Client: The target is a histidine kinase from unclassified Opitutaceae, possibly just one domain of it.

Target sequence: MQPISVLIVDDHQLMLEGIASLLLSTPDIRLVARAQNARDALELIKTHRPDVVVADLSMPGVSGLDLIQQIKGLGLPSRVVMLTMHRTRLTVHEAFSVGAEAFVLKSDAFEDLIDIIRRVHAGESKLTSKGLPPFEASIASTLSPREKDVLEGIAAGLSNKEISRRLAISSKTVETHRSRIMQKLNVTKATELVREAMRAGLGNFDTTPPFTVNPPPDEQKRG

Starting minibinder: MRLEDLSDRELRRLLRRVWKKAVRLYDRQRKNGGASRRTRRRIRRYMRLFRRYARRLARRRRRR

Predicted starting complex, target first:
């Protein structure tokens, strides 16, 4: 049986060396190339046609999500496993929405990465490592209607007072919804909630199109 | 203790600990907007150790 061909992408050389060393322990996996950015990775993917690409999510410039979109948009057959330091459901959902087959927390990679590579190669998808929340088919179905409205306001950069006024609810009620959203999205810091909501495209309605569970509402530019 | 004296289970436990420490240091480096020279040196040391142990484990598996 041929080894599973794997290409790895991470902007940090030491992380690449670590991932490569992890794969070395397994005779059924062959590391065919490594790249430090998405542009170089895409060229190597076209050349090597690896069975599986293992890509870092948080690369500067062209992100791991952009790389996935390009792989899938060009019809390349490579399956994609994302690596991440981020634990939130928004991040997991975002990766699967653009076509990743699996999402692995970097701290789980020693235990989970090799098995996940094998299962992805065998045709499985929507896989997450043990330290990540399970995949949910829709973030929208996880949140109540009121929670969705509050999250949209947070993503748009609105204060609790502004959200309170727009939704005709008390500021205390806004805080309660924020707390519930954070619990449901597995987010522990308010600043992380804003950042994750913006990354998922739930914010600024007249800017760069995000990928999301649901399309963002259209919004008029000011003035 | 010598690496040759470790069982496969013990070697895997060591590799797990080394990996998690390296990832924790890597995460700290990223969050702080870059690494001090000291932090980069520590990550490099842990990755070298990880590579050595991983190579040892791979050799043991081929003998089986």
């Amino acid at each position: 049986m041929q080894p599973i061909s794997v290409l790895i992408v991470d902007d940090h050389q030491l992380m690449l060396e670590g991932i490569a060393s992890l794969l070395l322990s397994t005779p059924d996996i062959r590391l065919v190339a490594r790249a430090q950015n998405a542009r170089d990775a895409l060229e190597l993917i076209k050349t090597h046609r690896p069975d599986v690409v293992v890509a870092d999510l948080s690369m500067p410039g062209v992100s791991g999500l952009d790389l996935i979109q390009q792989i899938k948009g060009l019809g390349l057959p490579s399956r994609v496993v994302m690596l991440t330091m981020h634990r939130t459901r928004l991040t997991v959902h975002e990766a699967f929405s653009v076509g990743a087959e699996a999402f692995v927390l970097k701290s789980d990679a020693f235990e989970d990465l090799i098995d996940i590579i094998r299962r992805v190669h065998a045709g499985e998808s929507k896989l997450t490592s043990k330290g990540l929340p399970p995949f949910e088919a829709s973030i929208a179905s996880t949140l109540s209607p009121r929670e969705k409205d509050v999250l949209e306001g947070i993503a748009a950069g609105l204060s609790n007072k502004e959200i309170s006024r727009r939704l005709a609810i008390s500021s205390k009620t806004v805080e309660t919804h924020r707390s519930r959203i954070m619990q449901k999205l597995n987010v522990t810091k308010a600043t992380e909630l804003v950042r994750e909501a913006m990354r998922a495209g739930l914010g600024n309605f007249d800017t760069t199109p995000p990928f999301t569970v649901n399309p963002p509402p259209d919004e008029q530019k000011r003035g | 203790m010598r690496l040759e004296d470790l069982s496969d289970r013990e070697l895997r436990r060591l590799l797990r600990r080394v990996w998690k420490k390296a990832v924790r240091l890597y995460d700290r480096q990223r969050k702080n907007g870059g690494a001090s020279r000291r932090t980069r040196r520590r990550i490099r040391r842990y990755m070298r150790l990880f590579r050595r142990y991983a190579r040892r484990l791979a050799r043991r598996r081929r003998r089986r």

Consultant: All structures and effects discussed here come from computation rather than experiment.

Client: What happens with R16G and M47A in the binder?

Consultant: They bring a predicted gain, and this variant becomes the template. G16 gives up arginine's salt bridge to target E111, while A47 leaves target M15 and G18. The binder shifts, its K20 takes over the salt bridge, and its A22 and F50 reach target L14. Trimming long side chains may allow a better seating.

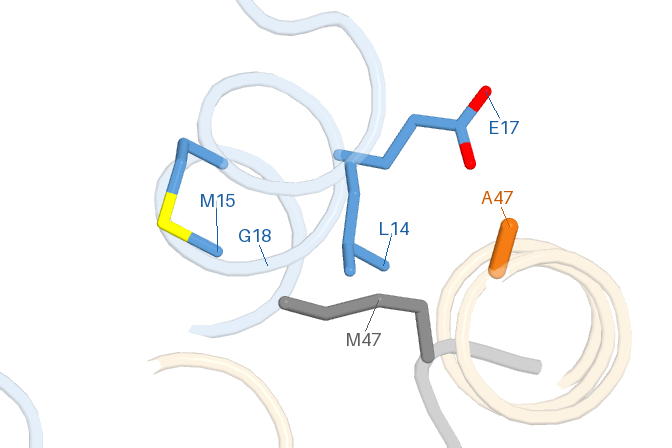
M47A near target L14, M15, E17 and G18, with the old side chain gray, the new one orange and target residues blue. Each close-up shows one of several predicted models, with close polar atoms joined by dashes; only those that persist from model to model count as bonds in the text.

Client: What about V23I with Y46N?

Consultant: The predicted loss is large. On the first helix, I23 keeps target M15, M85 and K106 but loses S107. On the second, N46 drops tyrosine's faint contact with target L14. The salt bridge from binder K20 also goes, so the extra bulk at 23 may disturb the fit, though either substitution could be responsible.

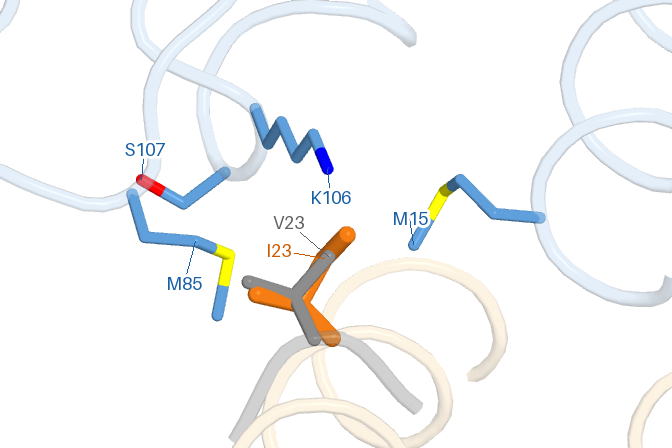
V23I beside target M15, M85, K106 and S107.

Client: And D27E, I43V, A47T and F50M?

Consultant: That set gives a predicted loss. E27 and V43 keep their respective target partners, M85 and L14, and T47 presses against target E17. M50 retains target G18 but lacks phenylalanine's reach to L14 and E17. Farther along the second helix, binder Y53 and L57 lose their hold on target S21, L24 and S25.

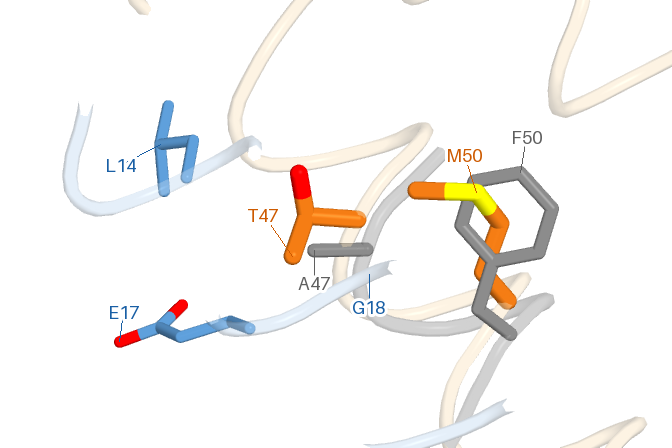
F50M and A47T near target L14, E17 and G18, with the old binder laid onto the new pose.

Client: How do W19Q, K20Y, R30E and A54I fare?

Consultant: A large predicted loss follows, with no reliable placement of the binder. Its W19 fills a mostly hydrophobic patch formed by target M15, G18, I19, K106, A109 and F110, which polar glutamine probably cannot cover. Y20 also removes the charge paired with target E111, and I54 adds bulk near target L24.

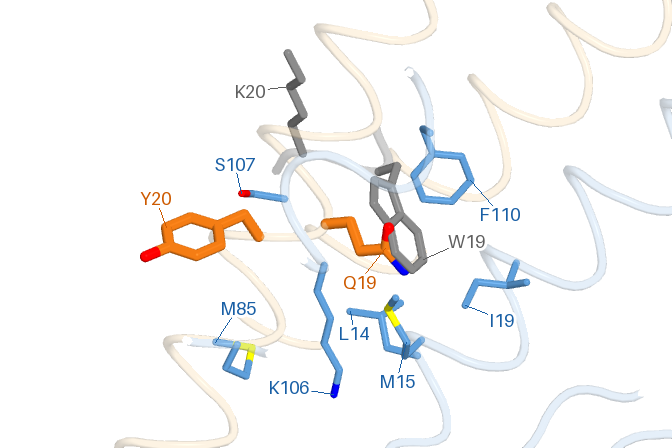
W19Q and K20Y with target L14, M15, I19, M85, K106, S107 and F110.

Client: Take W19F, K20H, Y26V and F50M.

Consultant: Here the predicted gain is large, making this the template. F19 loses tryptophan's hydrogen bond to the backbone of target K106 but still covers target G18, A109 and F110. H20 replaces the salt bridge to target E111 with a hydrogen bond. V26 gives up a hydrogen bond to target H12 yet adds nonpolar contact with target L14 and M15, while M50 rests on target G18. Smaller side chains may let the helices nestle closer. F50M also appears in a losing variant, so the combination seems to matter.

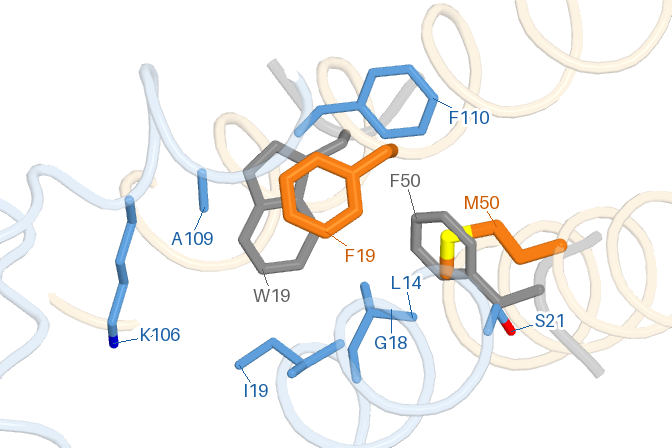
W19F and F50M among target L14, G18, I19, S21, K106, A109 and F110.

Client: What do F19D, A54E and A58L do?

Consultant: They cause a large predicted loss and leave the pose uncertain. Aspartate would put a charge where binder F19 meets target A109 and F110, and burying it is probably costly. E54 and L58 also replace small alanines lying against target L24.

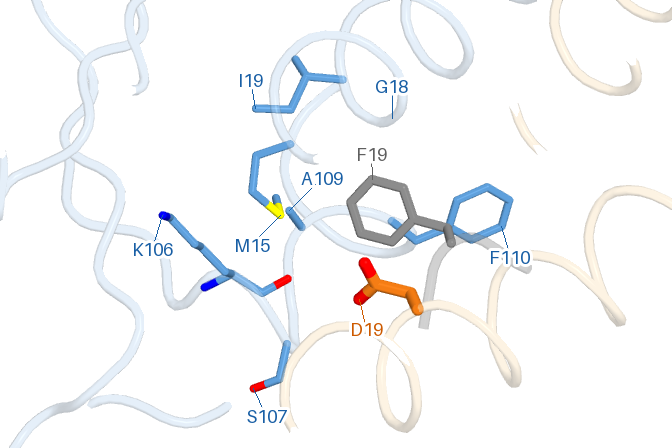
F19D near target M15, G18, I19, K106, A109 and F110, with the variant laid onto the earlier pose.

Client: Suppose the substitutions are V23Q, I43F and L57Y.

Consultant: Again the predicted loss is large, and no dependable complex emerges. In the template, V23 sits against target M15, M85 and K106, I43 against L14, and L57 against S25. A longer, polar glutamine may suit the methionines poorly, and either new ring could crowd its site.

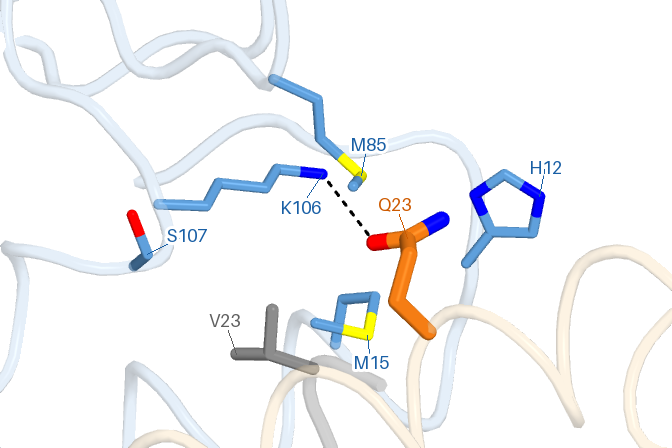
V23Q with target H12, M15, M85, K106 and S107.

Client: How about R12S, A54V and R61K?

Consultant: These amount to a large predicted loss. S12 only grazes target F110, which arginine lies against. K61 loses the hydrogen bond to the backbone of target S25 and most contact with P27. V54 still meets target S21 and L24, but binder A58 leaves L24, suggesting that valine props the helix away.

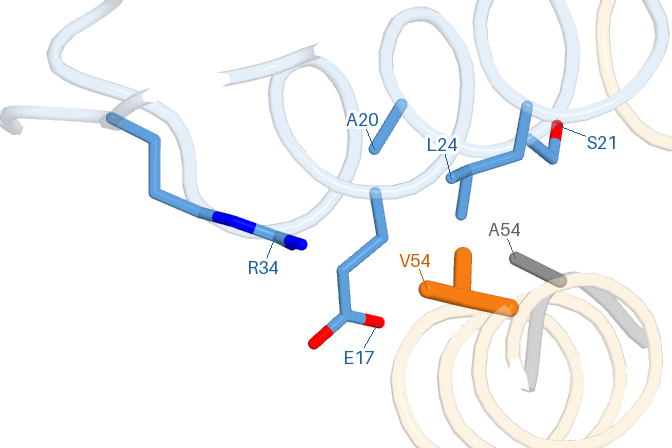
A54V near target E17, A20, S21 and L24, with the old binder laid onto the new pose.

Client: What comes of L15R, V26I, I43L and R55Q?

Consultant: A large loss is predicted, even though R15 adds hydrogen bonds to target S21 and S25. I26 loses target L14 and M85, L43 hardly reaches L14, and Q55 drops a faint contact with target L24. Binder H20 also parts from target E111. The new polar bonds apparently cannot offset the looser fit.

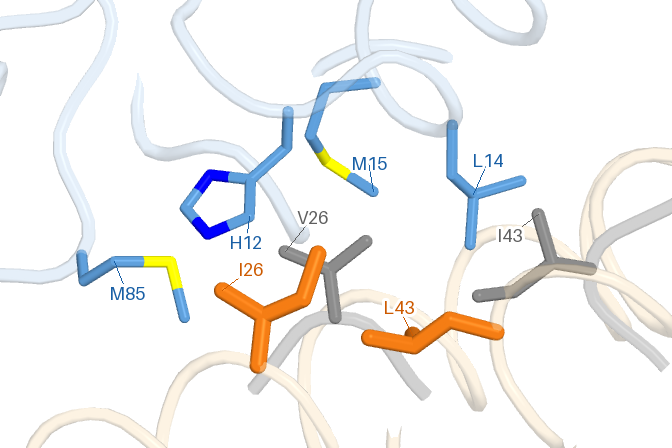
V26I and I43L beside target H12, L14, M15 and M85.

Client: And L15R alongside L25W, A54V and A58I?

Consultant: This too is a large predicted loss. R15 keeps leucine's contact with target F110, but W25 loses a light touch on target L14. Both V54 and I58 come away from target L24, so branched side chains seem too bulky where the alanines sit.

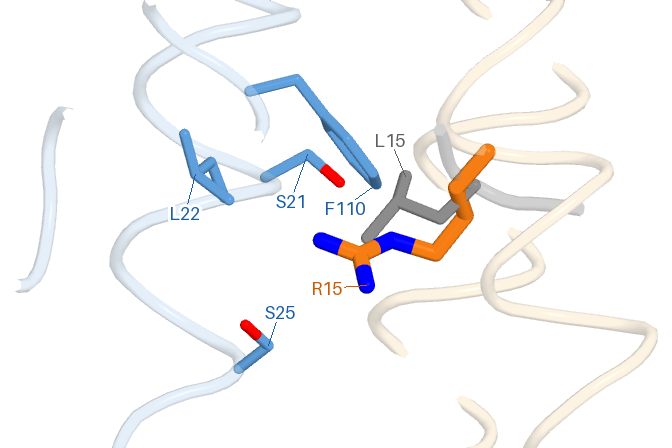
L15R near target S21, L22, S25 and F110.

Client: What is the effect of L15H, H20K and Q29Y?

Consultant: The prediction is essentially unchanged, and the template stays. H15 keeps target F110, reaches L22 and hydrogen-bonds to S21. K20 restores the salt bridge to target E111, and Y29 finds target H12, while binder L57 loses target S25. More contacts need not mean a better design.

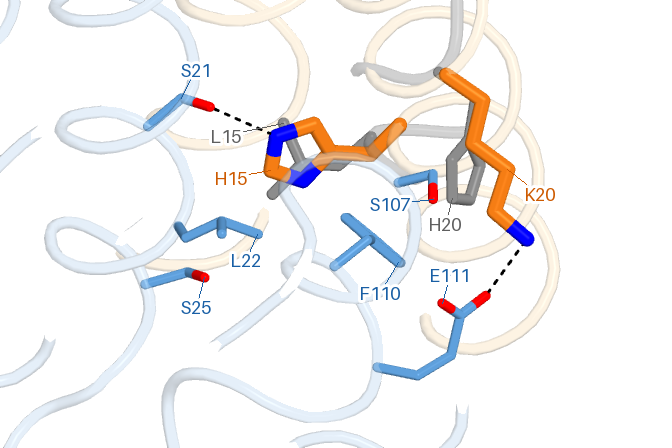
L15H and H20K with target S21, L22, S25, S107, F110 and E111.

Client: Where do F19Y, Q29M and I43Y lead?

Consultant: To a predicted loss. Y19 trades target A109 for M15 and I19 and hydrogen-bonds to the backbone of K106. Y43 keeps target L14 and bonds to the backbone there and at Q13. M29, like glutamine, makes no lasting contact. The contacts do not explain the loss, although burying hydroxyls can cost more than their bonds repay.

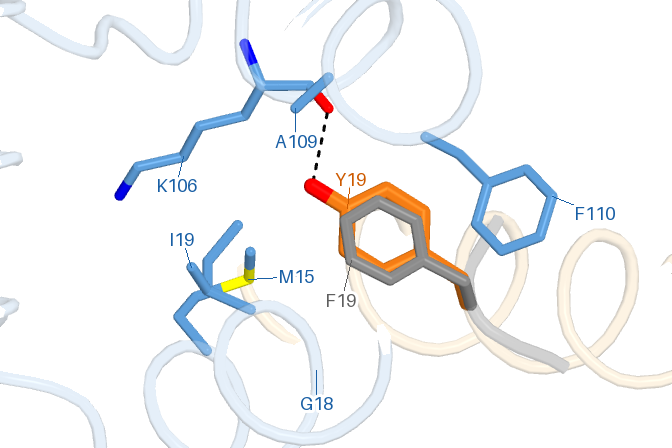
F19Y among target M15, G18, I19, K106, A109 and F110.

Client: Consider I43F, Y46W and R51H.

Consultant: The result is a large predicted loss. F43 still lies against target L14, and W46 merely brushes it, as tyrosine does. The clearest change is at H51, which loses arginine's salt bridge to target E17, probably being too short and mostly uncharged. Binder D27 also loses a hydrogen bond to target H86.

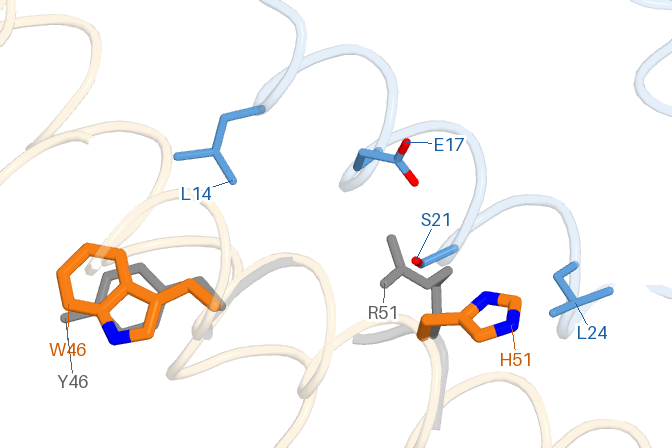
R51H and Y46W near target L14, E17, S21 and L24.

Client: What about L15V, V26M and R61I?

Consultant: Together they produce a large predicted loss. V15 keeps target F110, but M26 loses target L14 and M85, just as isoleucine does there, suggesting that compact valine fits better. I61 touches target S25 but cannot hydrogen-bond to its backbone as arginine does, and it misses P27.

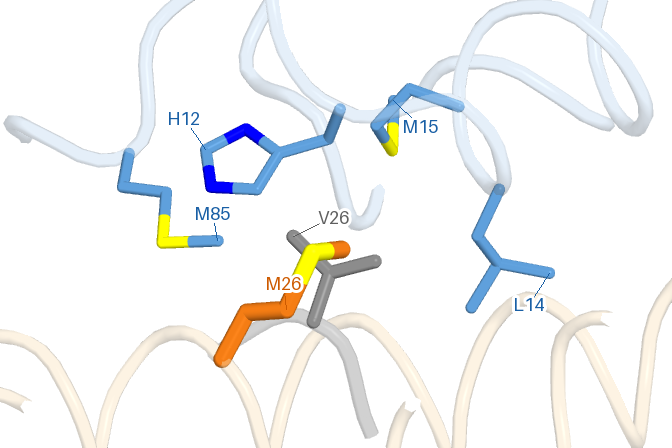
V26M beside target H12, L14, M15 and M85.

Client: How do Q29I, R30E and R61W compare with the template?

Consultant: They give a predicted gain and are carried forward. Neither Q29 nor R30 holds the target steadily, whereas I29 skims target H12 and E30 hydrogen-bonds to it. W61 lays its ring against the target's loop at T26 and P27, and bonds to the backbone of L24 instead of S25. Both ends of the interface may benefit, but no substitution is tested alone.

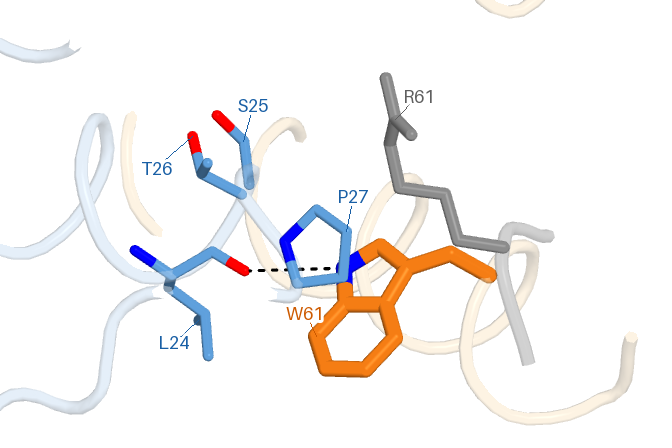
R61W with target L24, S25, T26 and P27.

Client: And F19N, A22H, R51E and A58I?

Consultant: The predicted loss is large, with no trustworthy pose. N19 removes the ring from target G18, A109 and F110, and E51 turns the salt bridge with target E17 into likely repulsion. H22 and I58 add bulk where alanines meet target L14 and L24, respectively.

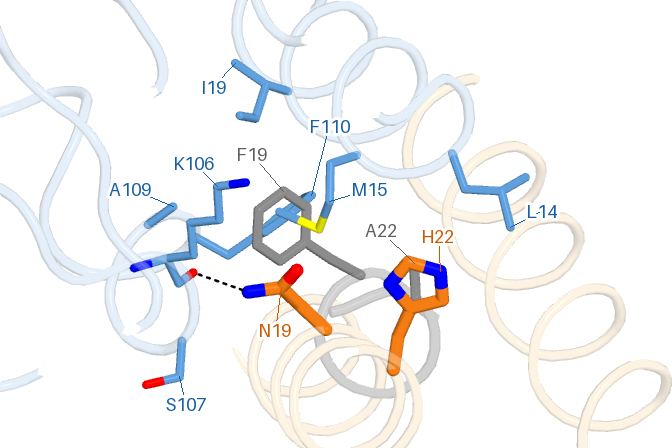
F19N and A22H near target L14, M15, I19, K106, S107, A109 and F110.

Client: What follows from L15F, D27A and K31R?

Consultant: Little predicted change, so the template stands. F15 extends from target F110 to S21 and L22, A27 still touches target M85, and position 31 stays clear of the target. Binder M50 and W61 lose hydrogen bonds to target S21 and L24, perhaps cancelling any benefit from the ring.

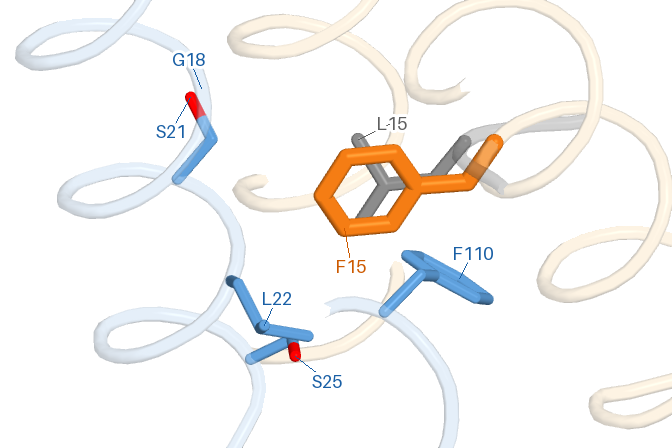
L15F beside target G18, S21, L22, S25 and F110.

Client: What happens with A22L and A54W?

Consultant: The pair incurs a large predicted loss. L22 keeps target L14, but binder L25 and V26 lose it. W54 bonds to the backbone of target S21 yet leaves L24, and binder M50 loses its own bond to S21. Both larger side chains may act as wedges.

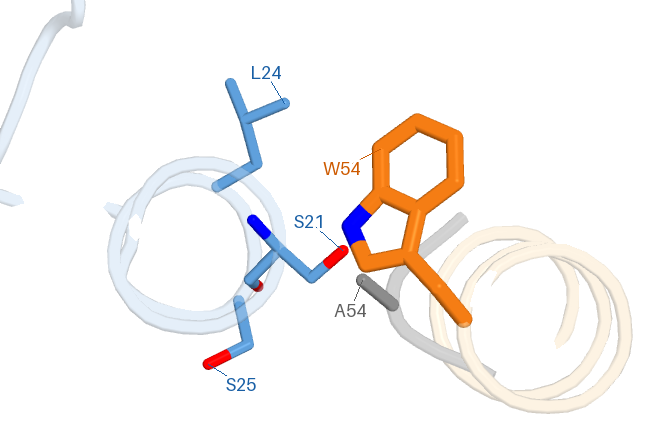
A54W near target S21, L24 and S25.

Client: Which design comes out best overall?

Consultant: The template carrying R16G, W19F, K20H, Y26V, Q29I, R30E, M47A, F50M and R61W. It shows a large predicted gain over the start and has a confidently modelled interface.

Its sequence is: MRLEDLSDRELRRLLGRVFHKAVRLVDRIEKNGGASRRTRRRIRRYARLMRRYARRLARRWRRR

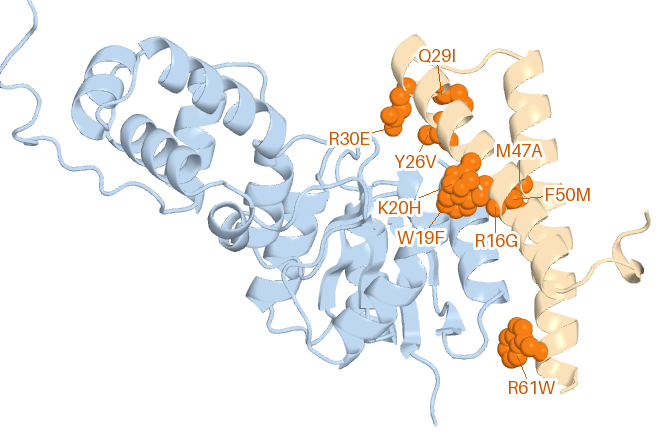
The final complex, with the target pale blue, the binder pale orange and side chains that differ from the start as orange spheres.

Client: So what does this target want from a binder?

Consultant: The predictions favor two close-fitting helices with a nonpolar center, though the grouped substitutions make each preference an inference. The first helix needs an aromatic ring at 19, with phenylalanine over target G18, A109 and F110, and valines at 23 and 26 against target M15 and M85. Binder A22 and I43 suit target L14. On the second helix, the favored residues are small alanines at 47, 54 and 58, methionine at 50 over target G18, and tryptophan at 61 by target P27.

Around the edge, the predictions favor binder R51 paired with target E17, histidine or lysine at 20 for target E111, and glutamate at 30 for target H12. Binder position 15, by target F110, tolerates leucine, histidine or phenylalanine. They argue against glutamine, asparagine or aspartate at 19, extra bulk at 22, 23, 26, 54 or 58, and giving up arginine at 51.